Substitutions in a nanobody directed at a DUF3888 domain-containing protein

The target was a DUF3888 domain-containing protein, represented by this sequence: MIERLIEPISKTIEEHDEPKLWNRGFEKIVKIKKDQTNNVFYVTVQVQTFEGAHNPPYGEETITFQIRGNEINVSNYQHREIPEAEWSKLELR

The starting nanobody, numbered sequentially rather than by an antibody scheme, was: QLQLVESGGGLVQAGGSMRLSCAASRNFDYFWYGWHRQAPGKQRELVAKIGIRKAYYADSVKGRFTISRDNTKNTVYLQMNSLKVEDTAVYYCAAFDQGINREYWGQGTQVTVSS

All structures, and the direction of every change in binding, were computed predictions that no experiment confirmed.

1. The first candidate placed asparagine, tyrosine and asparagine in place of the nanobody's Gly51, Ile52 and Arg53, respectively, in CDR2. Gly51 had grazed target Glu14 and Pro19, Ile52 had rested on target Ser10 and Lys11, and Arg53 had formed a salt bridge with target Glu15. Predicted binding was greatly reduced. No reliable pose emerged, so contacts could not explain the loss.

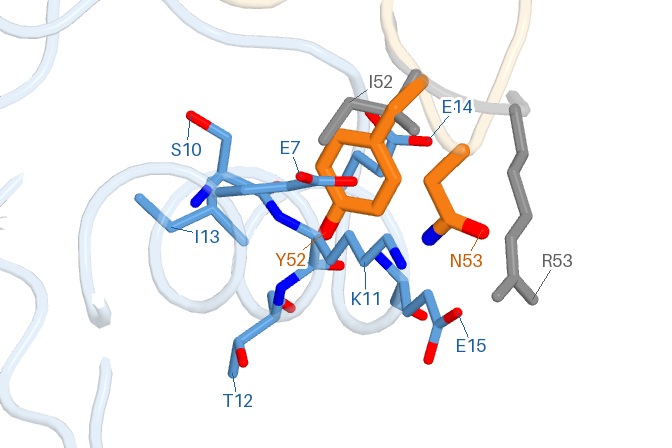
Tyrosine and asparagine in place of Ile52 and Arg53, overlaid on the earlier pose near target Ser10, Lys11, Glu14 and Glu15, with old side chains gray, new ones orange and target residues blue. Only one of the repeated predictions is pictured each time, with dashes for its possible hydrogen bonds; only those that persist from model to model count as bonds in the text.

2. Histidine in place of Lys49 was combined with tryptophan in place of both Gly99 and Asn101. Lys49 had formed salt bridges with target Glu18 and Glu51, while in CDR3 Gly99 had brushed target Arg24 and Asn101 had hydrogen-bonded to its backbone. The candidate ranked far lower than the starting design. Its placement was uncertain, although lost charge pairing and added bulk were plausible causes.

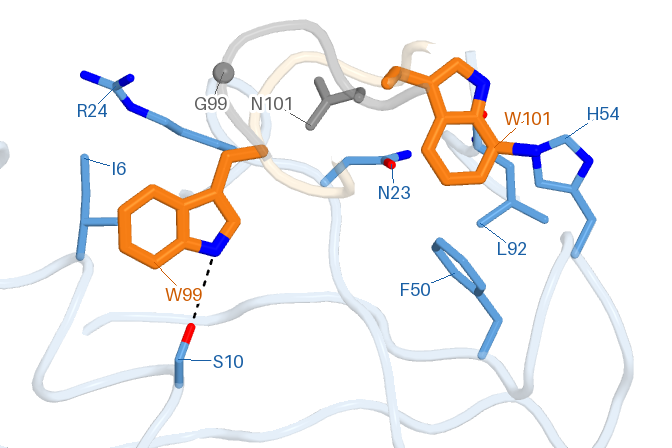
Tryptophan in place of Gly99 and Asn101, with target Asn23, Arg24 and Phe50.

3. Leucine was tried in place of Phe96, a CDR3 residue that had lain against target Leu21 and Phe50. Predicted binding was reduced. The complex could not be modelled with confidence, but this single substitution suggested that the hydrophobic patch preferred a broad aromatic ring to a smaller, branched side chain.

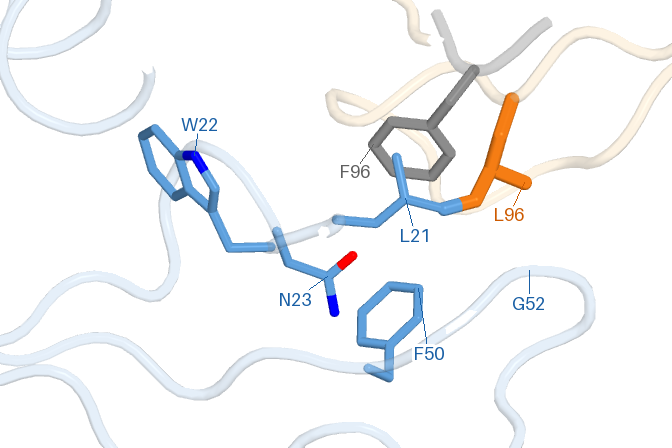
Leucine in place of Phe96, beside target Leu21, Trp22 and Phe50.

4. This candidate had valine in place of Asp29, tyrosine in place of Lys49 and glutamine in place of Asn101. Asp29 had made no steady contact, Lys49 had paired with target Glu18 and Glu51, and Asn101 had touched target Asn23 and Arg24. It was far inferior by the score and gave no dependable pose. Tyrosine cannot supply lysine's positive charge, which may have contributed.

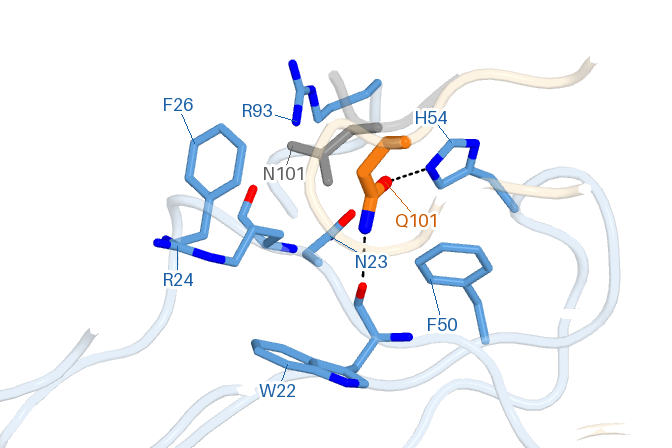
Glutamine in place of Asn101, near target Trp22, Asn23 and Arg24.

5. Isoleucine was introduced in place of Arg53, which had paired with target Glu15 but also lain close to the positive charge of target Lys11. Predicted binding improved, and this became the working design. Ile53 kept the backbone hydrogen bond to target Glu14 and settled against Glu14 and Glu15. Relief of repulsion, together with packing on the glutamates' nonpolar stems, probably outweighed the lost salt bridge.

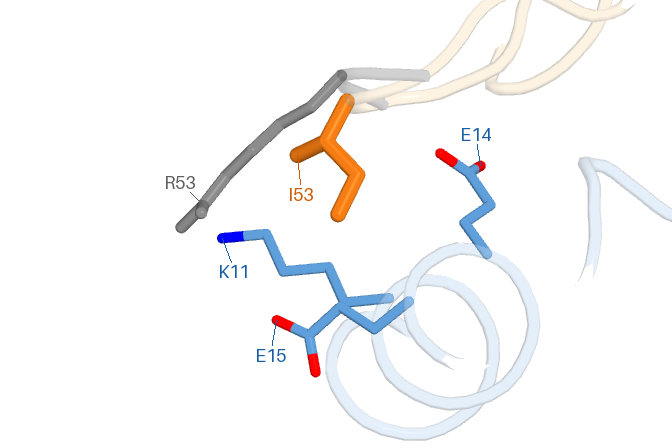
Isoleucine in place of Arg53, with target Lys11, Glu14 and Glu15.

6. The next candidate carried histidine in place of Trp32 in CDR1, asparagine in place of Tyr56 and tryptophan in place of Phe96. On the target, these had contacted Pro19 and Leu21, Glu18, and Leu21 and Phe50, respectively. It ranked higher, and all three substitutions were carried forward. His32 still touched target Leu21, Asn56 gained a hydrogen bond to target Glu18, and Trp96 kept its packing while bonding to the backbone of target Trp22. The added hydrogen bonds may have helped, but no substitution could be credited individually.

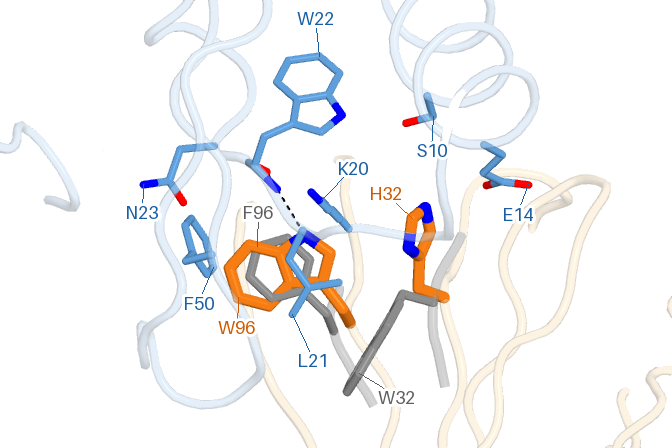
Tryptophan in place of Phe96 and histidine in place of Trp32, around target Leu21, Trp22 and Phe50.

7. Lysine in place of Ile52 accompanied valine in place of Asn101. Ile52 had lain along target Glu7, Ser10 and Lys11, and Asn101 against target Asn23 and Arg24. Predicted binding was sharply reduced. Lys52 formed a salt bridge with target Glu7 but gave up the packing along the helix, and Val101 lost its contact and hydrogen bond with target Arg24. The new charge pair apparently did not compensate.

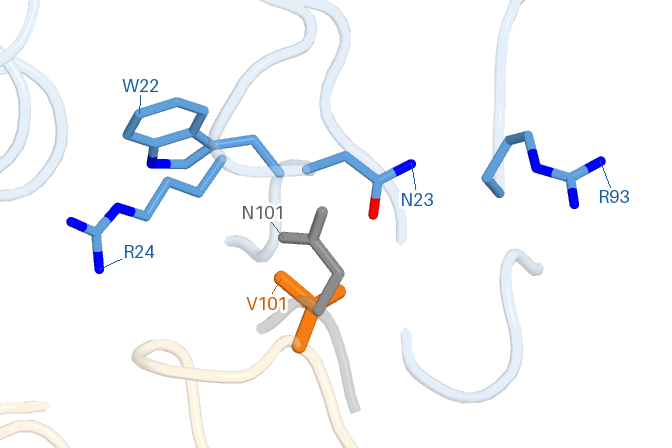
Valine in place of Asn101, beside target Asn23 and Arg24.

8. Histidine stood in place of Gly51, leucine in place of Ala55 and aspartate in place of Asn101. The first two positions had only skimmed the target around Pro19, whereas Asn101 had bonded to the backbone of target Arg24. This combination ranked far below the working design, with no trustworthy pose. Crowding at position 51 or the loss of asparagine's hydrogen-bond donor might have been responsible.

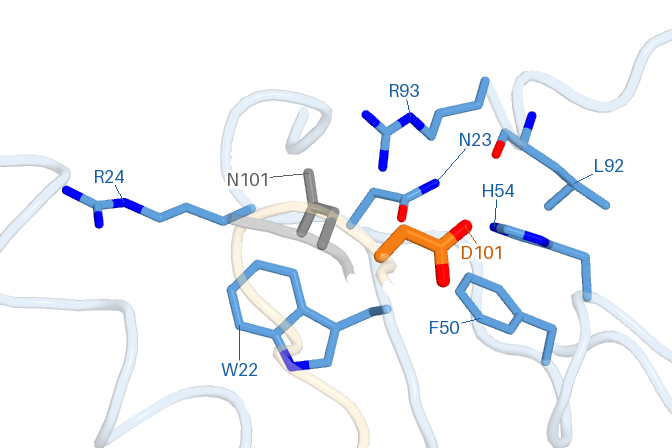
Aspartate in place of Asn101, overlaid on the earlier pose near target Asn23 and Arg24.

9. Valine in place of both Ile50 and Gln98 was tested with tyrosine in place of Trp96. Ile50 had lightly touched target Pro19, and both Trp96 and Gln98 had bonded to the backbone of target Trp22. By the score, the result was markedly inferior. Tyr96 preserved the tryptophan's contacts and added a bond to target Asn23. Val98 met target Ile6 and Trp22 without a hydrogen bond, and nanobody Glu103 lost its bond to target Ala53. These polar losses offered a possible explanation.

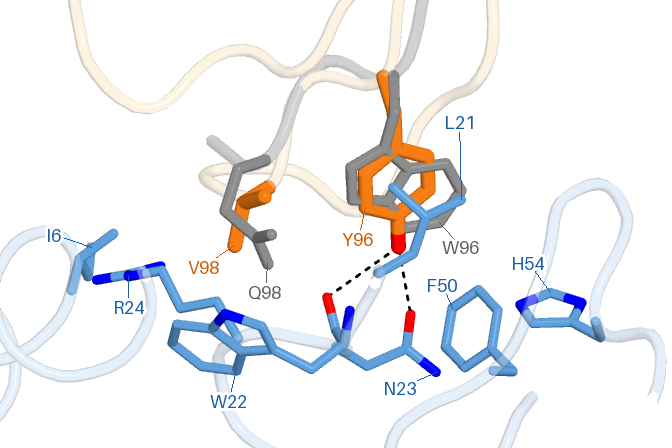
Tyrosine in place of Trp96 and valine in place of Gln98, with target Ile6, Leu21, Trp22 and Asn23.

10. This candidate combined leucine in place of His32, serine in place of Ala55 and tyrosine in place of Trp96. His32 and Trp96 had both rested on target Leu21, with Ala55 at the edge of target Pro19. It ranked much lower. Leu32 spread across target Pro19, Lys20 and Leu21, Ser55 made no steady contact, and Tyr96 bonded to target Asn23 instead of the Trp22 backbone. That exchange may have mattered, but the contacts did not clearly account for so large a fall.

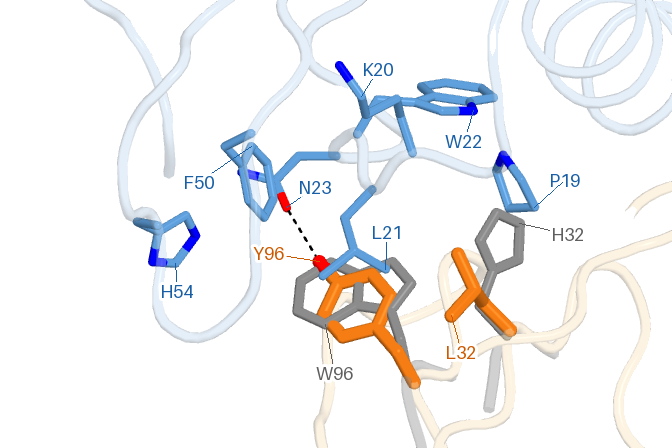
Tyrosine in place of Trp96 and leucine in place of His32, near target Pro19, Leu21, Asn23 and Phe50.

11. Methionine was put in place of Ile53, leucine in place of Ile100 and histidine in place of Asn101. Ile53 had covered target Lys11, Glu14 and Glu15, Ile100 had lacked a steady partner, and Asn101 had adjoined target Asn23 and Arg24. A large reduction in predicted binding followed. Met53 and His101 kept their hydrogen bonds but ceased packing against target Glu14 and Arg24, respectively, although His101 reached target Phe26. Nanobody Glu103 also lost its bond to target Ala53, suggesting a poorer overall fit.

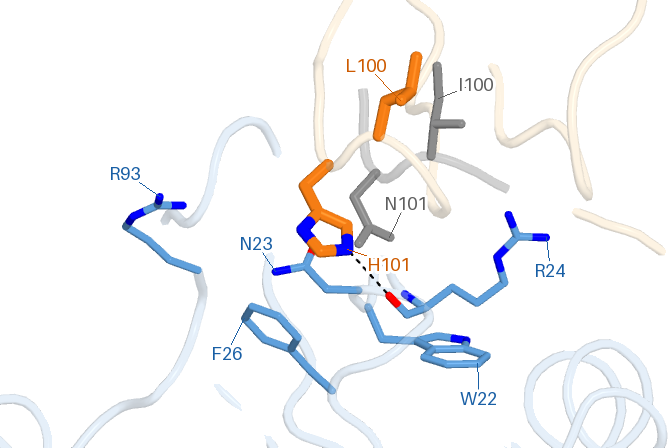
Histidine in place of Asn101 and leucine in place of Ile100, with target Asn23, Arg24 and Phe26.

12. Lysine in place of Gly51 was joined by tyrosine in place of Trp96 and tryptophan in place of Ile100. Of the old residues, only Trp96 had made substantial contact, with target Leu21, Trp22 and Phe50. The candidate was far inferior by the score and could not be placed reliably. One possibility was that position 51 had little room for a side chain.

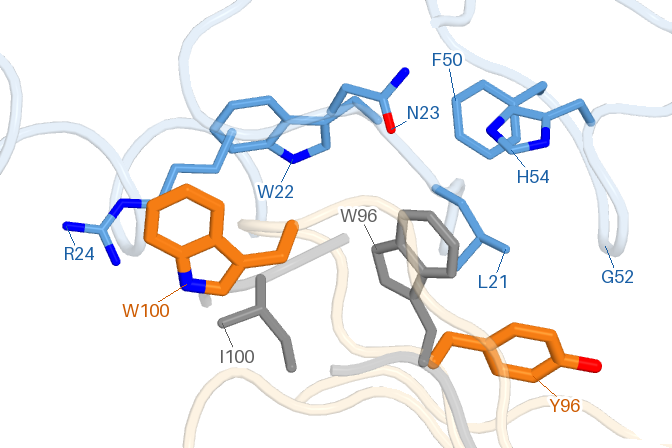
Tyrosine in place of Trp96 and tryptophan in place of Ile100, overlaid on the earlier pose near target Leu21, Trp22 and Phe50.

13. The nanobody next received phenylalanine in place of Gly51, threonine in place of Ile53 and glutamine in place of Asn101. Gly51 had grazed target Glu14, Ile53 had lain on the same helix, and Asn101 had bonded to target Arg24. Predicted binding was strongly reduced. Without a credible pose the cause remained open, though the result fitted a preference for glycine at 51 and asparagine at 101.

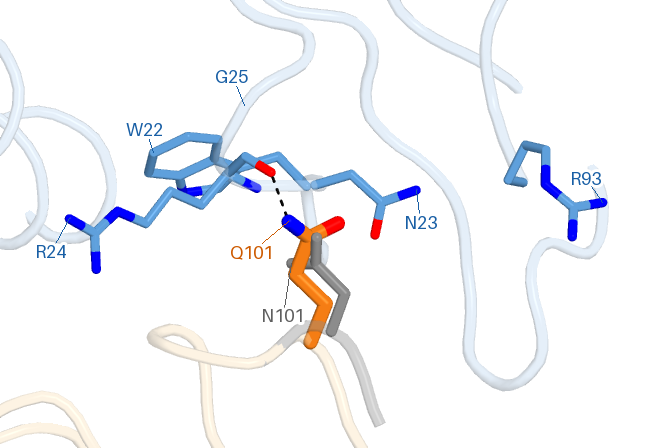
Glutamine in place of Asn101, beside target Asn23, Arg24 and Gly25.

14. Leucine alone was tested in place of Trp96, which had covered target Leu21 and Phe50 and bonded to the Trp22 backbone. The candidate ranked far lower. No secure pose was obtained, but leucine had now underperformed both phenylalanine and tryptophan, implying that hydrophobicity without a ring was insufficient here.

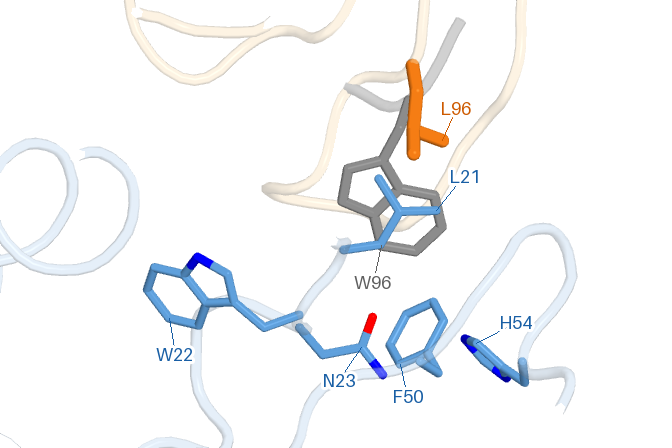
Leucine in place of Trp96, with target Leu21, Trp22 and Phe50.

15. This candidate had arginine in place of Lys54, glycine in place of Asn56 and valine in place of Asn101. The old residues had hydrogen-bonded to target Glu14 and Asp17, Glu18, and Arg24, respectively. It proved inferior by the score. Arg54 retained the backbone bond to target Glu14, but the bonds to target Asp17, Glu18 and Arg24 disappeared, as did that from nanobody Glu103 to target Ala53. The thinner polar network probably contributed.

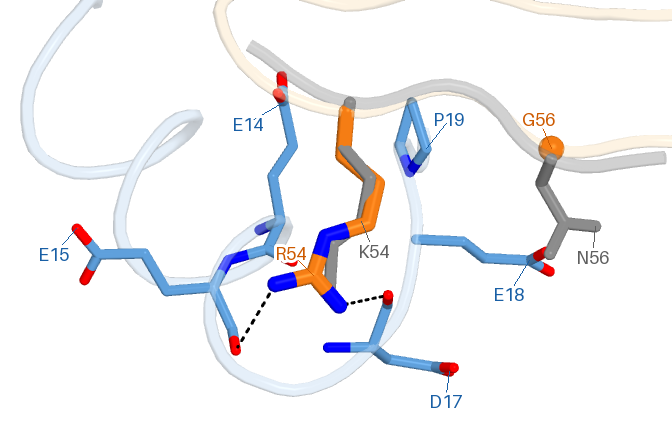
Arginine in place of Lys54 and glycine in place of Asn56, near target Glu14, Asp17, Glu18 and Pro19.

16. Tyrosine in place of Trp96 was paired with leucine in place of Ile100. Trp96 had engaged target Leu21, Trp22 and Phe50, while Ile100 had no regular contact. Predicted binding was essentially unchanged, and the working design was retained. Tyr96 kept the contacts with target Leu21 and Trp22, lost Phe50 and bonded to Asn23, perhaps an even trade. This suggested that the earlier losses involving Tyr96 depended on the accompanying substitutions.

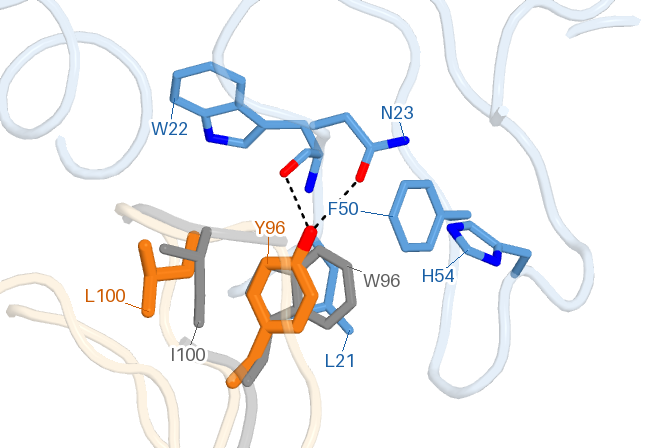
Tyrosine in place of Trp96 and leucine in place of Ile100, with target Leu21, Trp22, Asn23 and Phe50.

17. Arginine in place of Lys54 was combined with tyrosine in place of Glu103. Lys54 had touched target Glu14, Asp17 and Pro19, and Glu103 had bonded to the backbone of target Ala53. The pair was superior by the score and entered the working design. Arg54 stayed against target Glu14 and Pro19 without the Asp17 bond, while Tyr103 traded the Ala53 bond for packing on target Leu21 and Gly52. Wider coverage of the hydrophobic patch was a plausible reason, although neither substitution was tested alone.

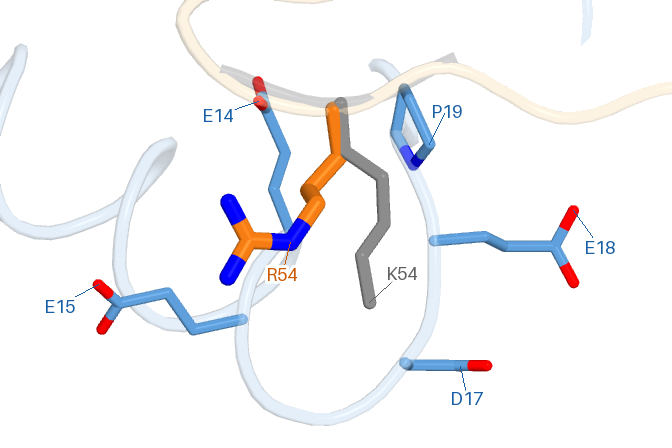
Arginine in place of Lys54, beside target Glu14, Asp17 and Pro19.

18. Serine was introduced in place of Phe28, with leucine in place of both Tyr30 and Gly99. Phe28 had made no steady contact, and Tyr30 and Gly99 had only brushed target Glu7 and Arg24, respectively. Predicted binding was improved, and the substitutions were kept. Ser28 remained unengaged, Leu30 packed against target Glu7, the Leu99 backbone bonded to target Arg24, and Gln98 gained a further bond to target Trp22. Firmer contacts at these margins may together have produced the gain.

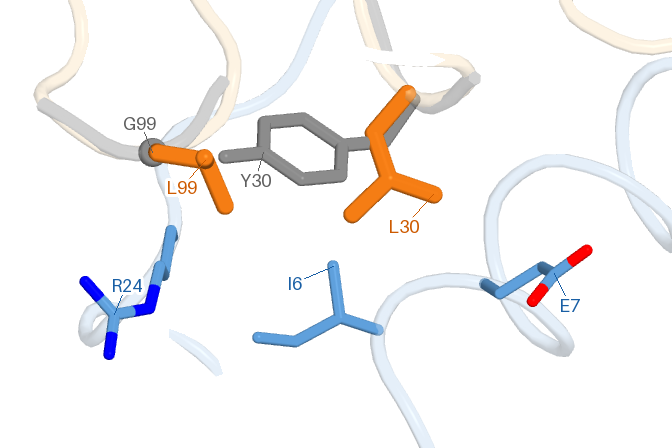
Leucine in place of Tyr30 and Gly99, with target Ile6, Glu7 and Arg24.

Candidate 18 was the best design overall, ranking far higher than the start and having a confidently predicted interface. Its sequence was: QLQLVESGGGLVQAGGSMRLSCAASRNSDLFHYGWHRQAPGKQRELVAKIGIIRANYADSVKGRFTISRDNTKNTVYLQMNSLKVEDTAVYYCAAWDQLINRYYWGQGTQVTVSS

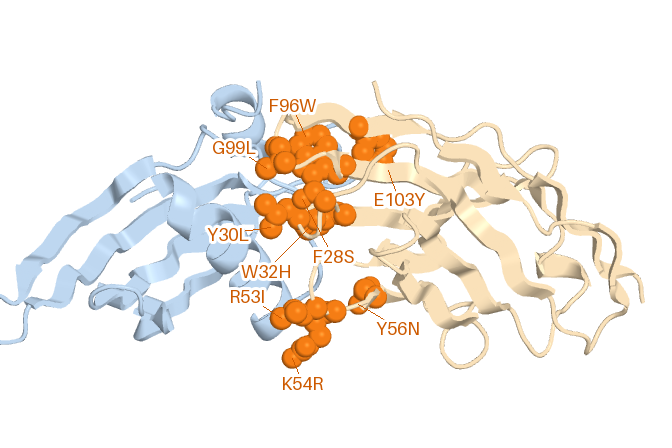
The whole final complex, with the target pale blue, the nanobody pale orange and side chains that differ from the start shown as orange spheres.

Taken together, the predictions favored an aromatic residue at nanobody position 96, over target Leu21 and Phe50. Tryptophan was retained, tyrosine appeared tolerable, and leucine was disfavored. Tyr103 and His32 also bordered target Leu21, although each arrived with other substitutions. Along the target helix, the preferred design used aliphatic side chains at positions 30, 52 and 53, with the backbone of residues 52 to 54 bonding to target Glu14. Isoleucine was favored over a positive charge beside target Lys11, whereas arginine was accommodated at position 54.

The predictions also favored keeping particular polar partners: Lys49 for target Glu18 and Glu51, Gln98 for the target Trp22 backbone, and Asn101 for the target Arg24 backbone. Every candidate that replaced one of these, or put a side chain on Gly51, ranked lower. Such substitutions therefore appeared best avoided, with the reservation that none was examined in isolation.